Side-chain swaps in a minibinder designed against a Caudoviricetes SMODS-associated protein

The target was a SMODS-associated and fused to various effectors domain-containing protein from unclassified Caudoviricetes, possibly a single domain of it.

Target sequence: MTQTPPTVYVVQENPRINYTPAEKFGIVKFLTADEYSPSQHSIRNKRILEDVIRGLANFDPDRDYIVLSGNPIVMSFAFSLVLQRKGYLKALWYQSMDRDYVEVSFNPRTVLDLAD

Starting minibinder: MNVFDIFESGFKEMTDEELAFILEFLKAMYELYDPNEKKGRYARYFYKSLIEIVEKIQEERKQ

Predicted structure:
């Protein structure tokens, strides 16, 4: 029996964003507050990716959510880590007009298993 | 309306230099995953899809 409350993983914290609307999906957890720099700062970039790995250690694709925010490199890295669990995930997409999050499922199984 | 639309929006905000860097990252990640395992194929499908998006944007910018 698992009664662990859902966790909402925000990939990169943006201090200008109010994440309160995401709290209806679960407890908000930030993976990094730093910005990945594609052109430099390899030590910081490595630390950011390590923080993402560590922060997602307990991610459960049936229970938890990912808020996609921040640099696409870091977001793609987080995606790939969670996809290795069961091959799908639930993401939250912020709707600026509604100031609210919408659940978006990503399941490559529907493409890879039924493609043609 | 899918997660790839979110990624594409982020890529379109990047400079040409940033796109070149991220393309190298995506290709390296694609090669890290084992194609002989189902979980590896899910990640490879994901990264291949992102690679195609970035390459489409780069081609569009060449005009």
């Amino acid at each position: 029996m698992t009664q662990t409350p859902p966790t909402v993983y925000v990939v990169q914290e943006n201090p200008r964003i109010n994440y309160t609307p995401a709290e209806k999906f679960g407890i908000v957890k930030f993976l990094t507050a730093d910005e990945y720099s594609p052109s430099q700062h390899s030590i910081r970039n490595k630390r950011i990716l390590e923080d993402v790995i560590r922060g997602l250690a307990n991610f459960d694709p049936d229970r938890d959510y990912i808020v996609l925010s921040g640099n696409p490199i870091v977001m793609s890295f987080a995606f790939s880590l969670v996809l290795q669990r069961k091959g799908y995930l639930k993401a939250l997409w912020y709707q600026s007009m509604d100031r609210d999050y919408v659940e978006v499922s990503f399941n490559p199984r529907t493409v890879l298993d039924l493609a043609d | 309306m899918n997660v790839f639309d979110i990624f594409e929006s982020g890529f379109k905000e990047m400079t040409d230099e940033e796109l070149a860097f991220i393309l190298e990252f995506l290709k390296a990640m694609y090669e890290l995953y084992d194609p002989n395992e189902k979980k590896g194929r899910y990640a490879r499908y994901f990264y291949k899809s992102l690679i195609e998006i970035v390459e489409k944007i780069q081609e569009e910018r060449k005009q």

All structures and outcomes described here are computed predictions, and none has been checked by experiment.

(1) The swap F46I, in the binder's third helix, ranked lower than the starting design, which was retained. Phe46 had lain against the target's Ser76, Phe79, Leu83 and Phe106, whereas the variant could not be placed with confidence. Isoleucine is shorter and branches next to the backbone, so it may have fitted this largely nonpolar patch poorly.

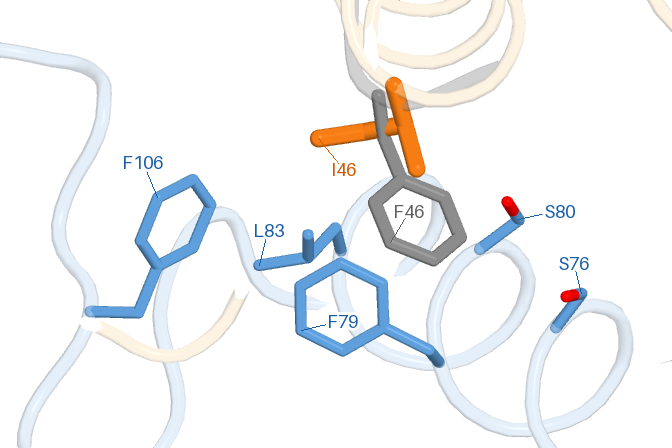
F46I beside target Ser76, Phe79, Leu83 and Phe106, with the old side chain in gray, the new one in orange and target residues in blue. Dashes in these pictures mark polar contacts in a single prediction; the text counts only contacts that most of the models share.

(2) E18T and Y47L together gave a large predicted gain and were carried forward. In the second helix, Glu18 had rested on target Pro38, which threonine only grazed. In the third, Tyr47 had hydrogen-bonded to target Ser80 and the backbone of Ser76; leucine kept only packing with Ser80. Binder Phe7 exchanged target Pro72 for Leu68, while Phe25 reached target Leu49 and Met29 reached target Ser76. A smaller residue at 47 may have let the helices settle better, although neither swap was tested alone.

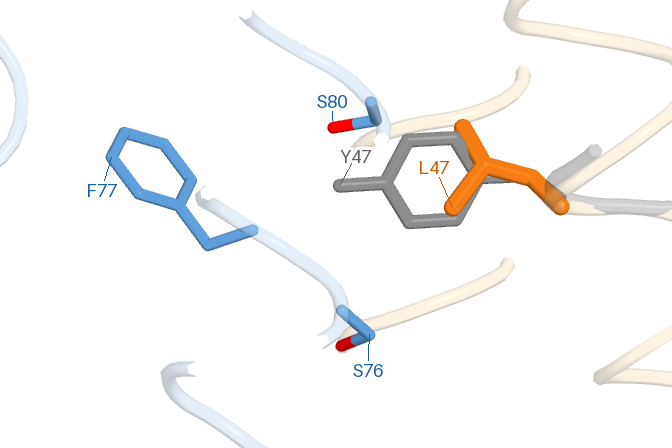
Y47L with target Ser76, Phe77 and Ser80.

(3) L47R was computed to be strongly unfavorable relative to the best design so far and was dropped. Arginine added a hydrogen bond to target Ser80, but the binder's Tyr33 lost its own bond to that serine, and the new contacts of Phe25 and Met29 disappeared. A long, charged side chain here probably disturbed the surrounding packing.

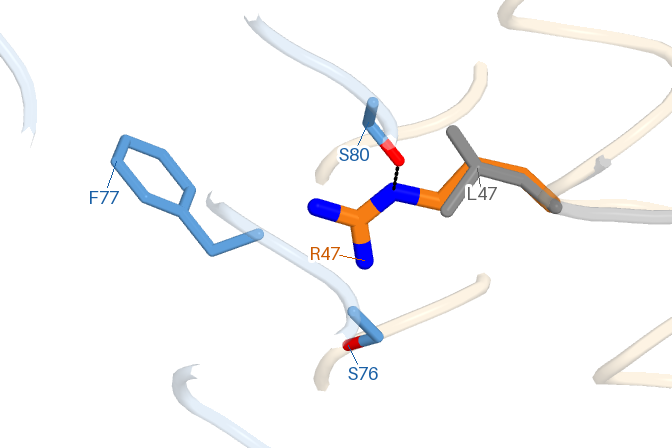
L47R with target Ser76, Phe77 and Ser80.

(4) The third-helix pair F46L and L50N left the ranking about level and was not adopted. Leu46 retained the phenylalanine's contacts with target Ser76, Phe79, Leu83 and Phe106, losing Ser80. Asn50 hydrogen-bonded to target Ser76, which Leu50 had only brushed. The backbone of binder Gly40 also bonded to target Gln84, while some packing elsewhere was lost. In this combination, position 46 did not need an aromatic ring.

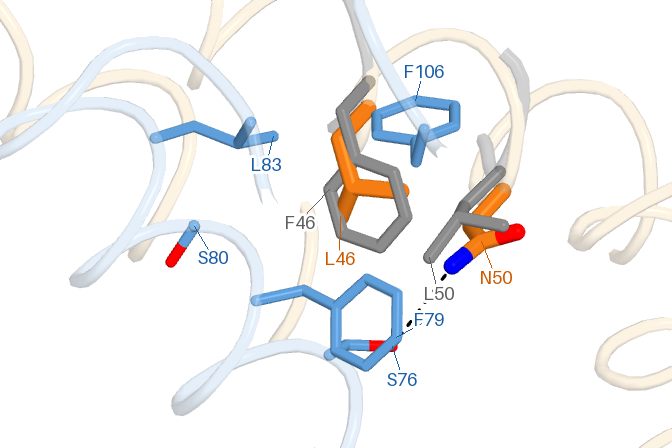
F46L and L50N with target Ser76, Phe79, Leu83 and Phe106.

(5) With M29Q, in the second helix, the variant was expected to be a stronger binder and became the best design so far. Methionine had touched target Ser76 and Phe77; glutamine touched only Phe77. A hydrogen bond also appeared between Glu37, in a binder loop, and target Gln84. These modest changes did not clearly explain the gain.

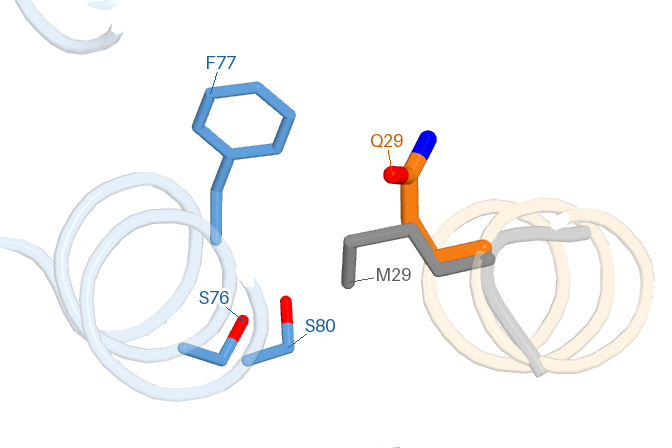
M29Q with target Ser76, Phe77 and Ser80.

(6) Combining F11M and Y33F produced a predicted loss, and neither was kept. In the first helix, Met11 met target Pro72 as phenylalanine had. The loop residue Phe33 still lay against target Ser80 and Gln84, but lacked the tyrosine's hydrogen bonds to Ser80 and the Leu81 backbone. Binder Glu37 and Ala43 also lost contact with target Gln84. The missing hydroxyl was a plausible cause, though F11M may have contributed.

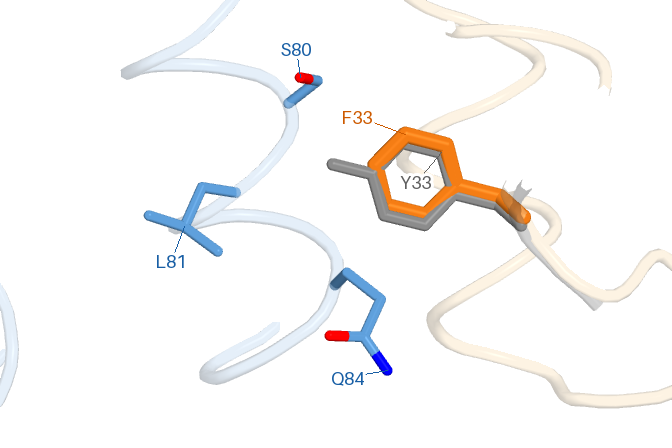
Y33F with target Ser80, Leu81 and Gln84.

(7) Q29L with E37L was computed to be roughly neutral, so Gln29 and Glu37 stayed. Leucine at 29 preserved the contact with target Phe77. Leucine at 37 gave up the hydrogen bond to target Gln84 and found no stable partner, and binder Lys39 parted from target Arg85. Neither the amide at 29 nor that hydrogen bond therefore appeared essential.

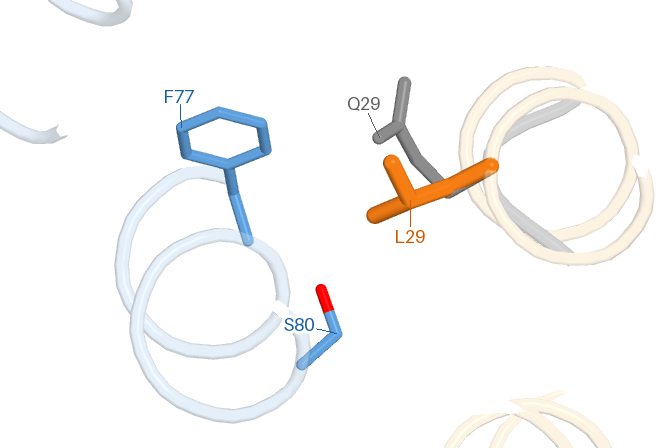
Q29L with target Phe77 and Ser80.

(8) The variant carrying Y45K and L50G, both in the third helix, ranked much lower and was discarded. Tyr45 had covered target Phe106, Pro108, Val111 and Leu112, while Leu50 had only skimmed Ser76. No reliable complex was obtained after the swaps. Lysine would bring charge to a nonpolar patch and glycine tends to destabilize helices, so either could have been responsible.

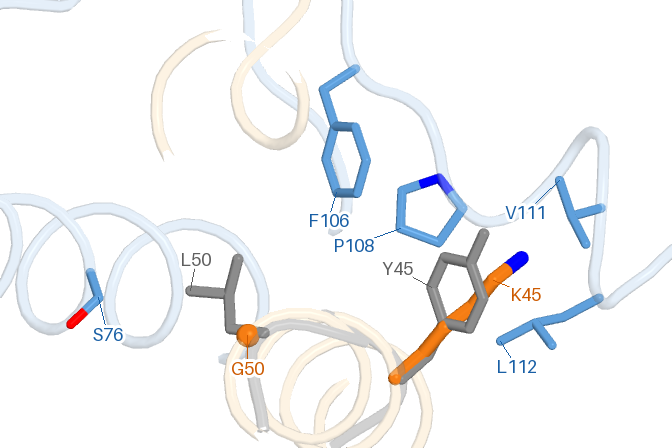
Y45K and L50G, overlaid on the earlier design's pose, with target Ser76, Phe106, Pro108, Val111 and Leu112.

(9) F4Y and L47H brought a large predicted loss and were not retained. Phe4, in the first helix, had contacted target Phe106, and Leu47 had contacted target Ser80; the variant's binding position was uncertain. Both swaps added polarity. Histidine may have shared arginine's poor fit at 47, but its effect could not be separated from that of the hydroxyl at 4.

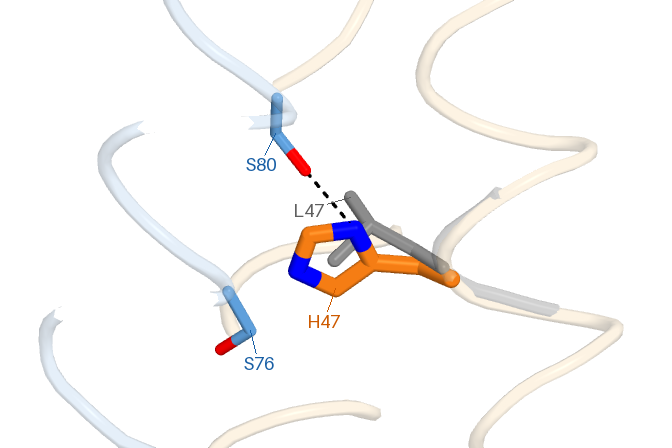
L47H with target Ser76 and Ser80.

(10) Y33R plus L47P was expected to make a much weaker binder and was set aside. Tyr33 had engaged target Ser80, Leu81 and Gln84, and Leu47 had also rested on Ser80. The model gave no dependable arrangement for the variant. Arginine may not have reproduced the tyrosine's ring packing and hydrogen bonds, and proline probably distorted the third helix.

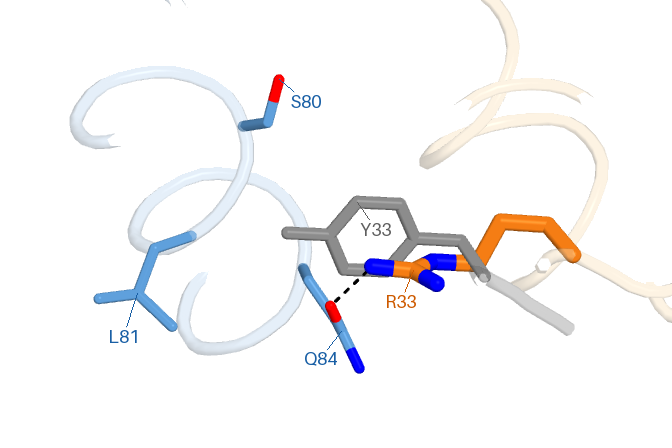
Y33R with target Ser80, Leu81 and Gln84.

(11) Y42W and F46I, both in the third helix, ranked far below the best design so far, which stood. Tyr42 had packed against target Gly87, Pro108, Arg109 and Leu112 and hydrogen-bonded to Asp113, while Phe46 had occupied the neighboring patch. No confident placement emerged. F46I had already been unfavorable alone, and the bulkier tryptophan, lacking a hydroxyl, may have added to the cost.

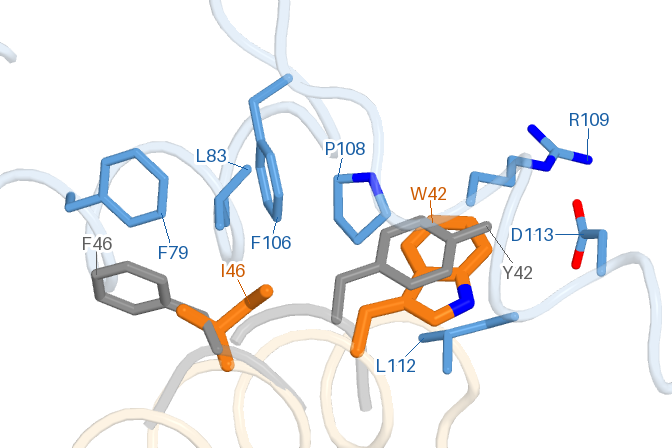
Y42W and F46I with target Phe79, Leu83, Phe106, Pro108, Leu112 and Asp113.

(12) F7V together with A43E was computed to be highly unfavorable, and both were rejected. From the first helix, Phe7 had spanned target Leu68, Pro72, Met75, Ser76 and Phe79. Ala43, in the third, had sat against target Ser80 and Gln84. The variant could not be positioned reliably. Valine was probably too short to cover the same surface, and glutamate may have crowded the alanine's site.

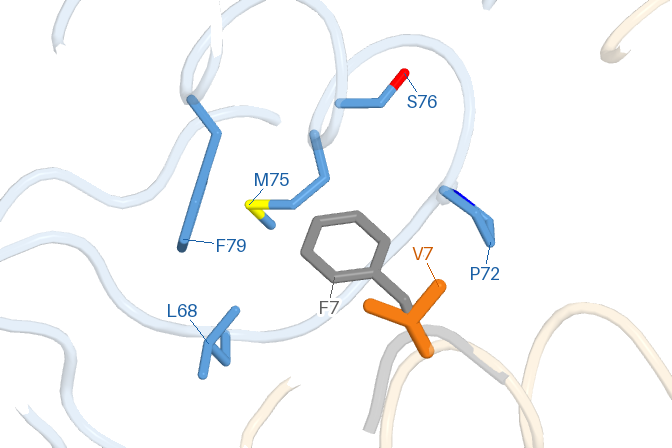
F7V, overlaid on the earlier design's pose, with target Leu68, Pro72, Met75, Ser76 and Phe79.

(13) F21Y and Y45F made little predicted difference and were not taken forward. In the second helix, Tyr21 kept the ring's packing with target Tyr36, Pro38 and Ile73 and added a hydrogen bond to Tyr36. Phe45 held on to target Phe106, Pro108 and Leu112 but lost Val111. Unless the two effects cancelled, the hydroxyl mattered little at either position.

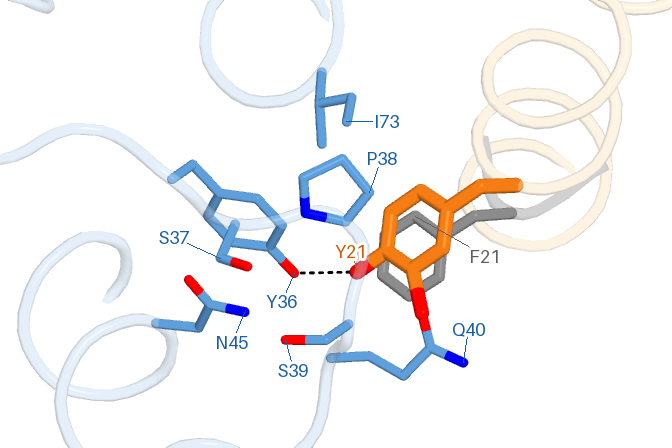
F21Y with target Tyr36, Pro38 and Ile73.

(14) With I6W and F46S the design ranked lower, and neither swap was kept. Ile6, in the first helix, had touched target Leu68 and Trp93; tryptophan added Ser69, Pro72, Met75 and a hydrogen bond to the Leu68 backbone. Binder Met1, Asp5 and Leu50 also gained contacts. Ser46, however, reached only target Phe106. Uncovering target Phe79 and Leu83 probably outweighed any benefit of the larger ring at 6.

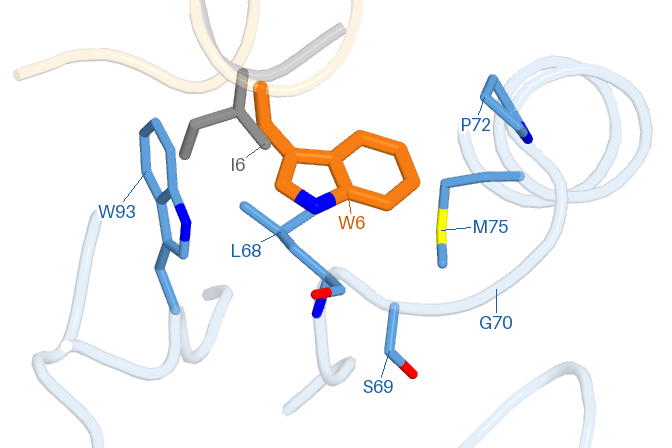
I6W with target Leu68, Ser69, Pro72, Met75 and Trp93.

(15) I6F and I22A yielded a predicted gain, and the variant became the best design so far. Phe6 kept the isoleucine's contacts with target Leu68 and Trp93 and extended to Ser69 and Met75. Ala22, in the second helix, still touched target Ile73 despite its smaller size. Binder Met1 and Asp5 newly met target Gln95 and Trp93, respectively. Broader packing by the first helix might account for the gain, but I22A could also have contributed.

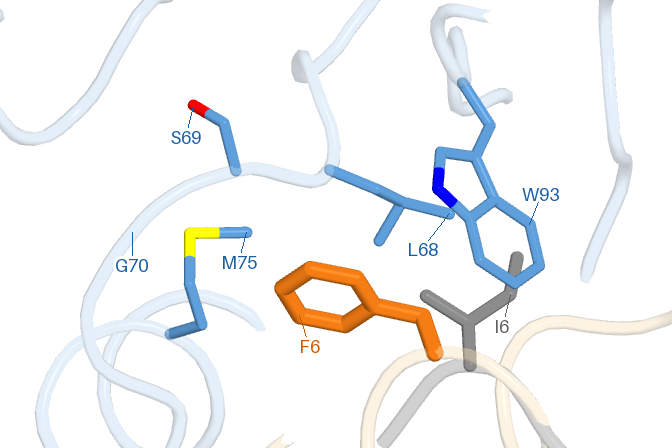
I6F with target Leu68, Ser69, Met75 and Trp93.

(16) F6A with F21Y ranked about the same as the best design so far, which remained in place. Ala6 lost target Ser69 and Met75 but kept Leu68 and Trp93, and binder Val3 and Phe7 picked up contacts with Leu68. Tyr21 again hydrogen-bonded to target Tyr36. Neighboring residues or that bond may have compensated, so a large ring at 6 was not shown to be necessary.

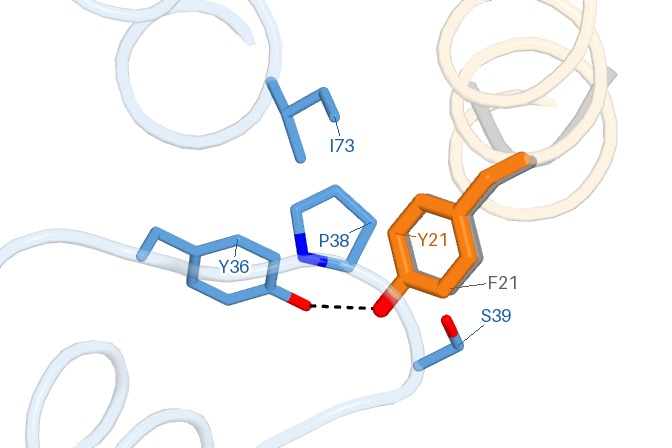
F21Y with target Tyr36, Pro38 and Ile73.

The best design overall was variant 15, carrying I6F, E18T, I22A, M29Q and Y47L. It ranked far higher than the starting design, and its interface was predicted with confidence.

Final sequence: MNVFDFFESGFKEMTDETLAFALEFLKAQYELYDPNEKKGRYARYFLKSLIEIVEKIQEERKQ

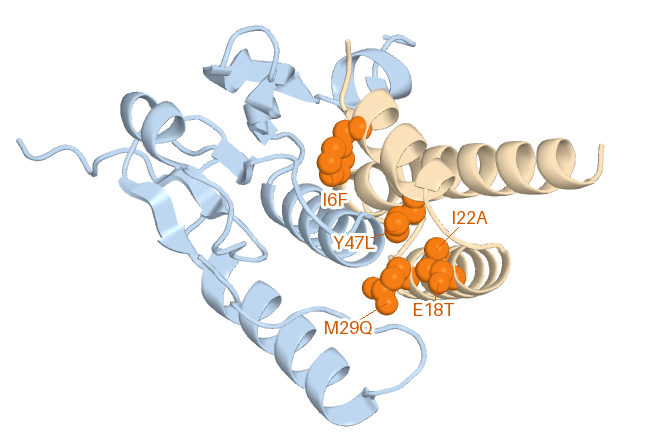
The whole final complex, with the target in pale blue, the binder in pale orange and side chains that differ from the start as orange spheres.

Overall, the predictions favored broad nonpolar coverage of the target's helical face from Pro72 to Leu83 and of the patch from Phe106 to Leu112. Binder Phe7 and Phe46 carried the center, with leucine tolerated at 46 alongside Asn50. Rings at 21 and 25 covered target Ile73 and its neighbors, and Tyr42 with tyrosine or phenylalanine at 45 covered target Pro108 and Leu112. Near target Ser80, the favored arrangement was a compact leucine at 47, alanine at 43 and a hydrogen-bonding tyrosine at 33. Phe6 with Ala22, and Gln29, were preferred, although positions 6 and 29 accepted alternatives in paired swaps.

The clearest swaps to avoid were isoleucine at 46 and arginine at 47, each computed to be unfavorable alone. Evidence from pairs also argued against shrinking Phe7, placing serine at 46, introducing charge at 33, 43 or 45, and putting glycine or proline in the third helix. Added hydrogen bonds did not by themselves bring a predicted gain, and the largest gain came from a variant that gave some up.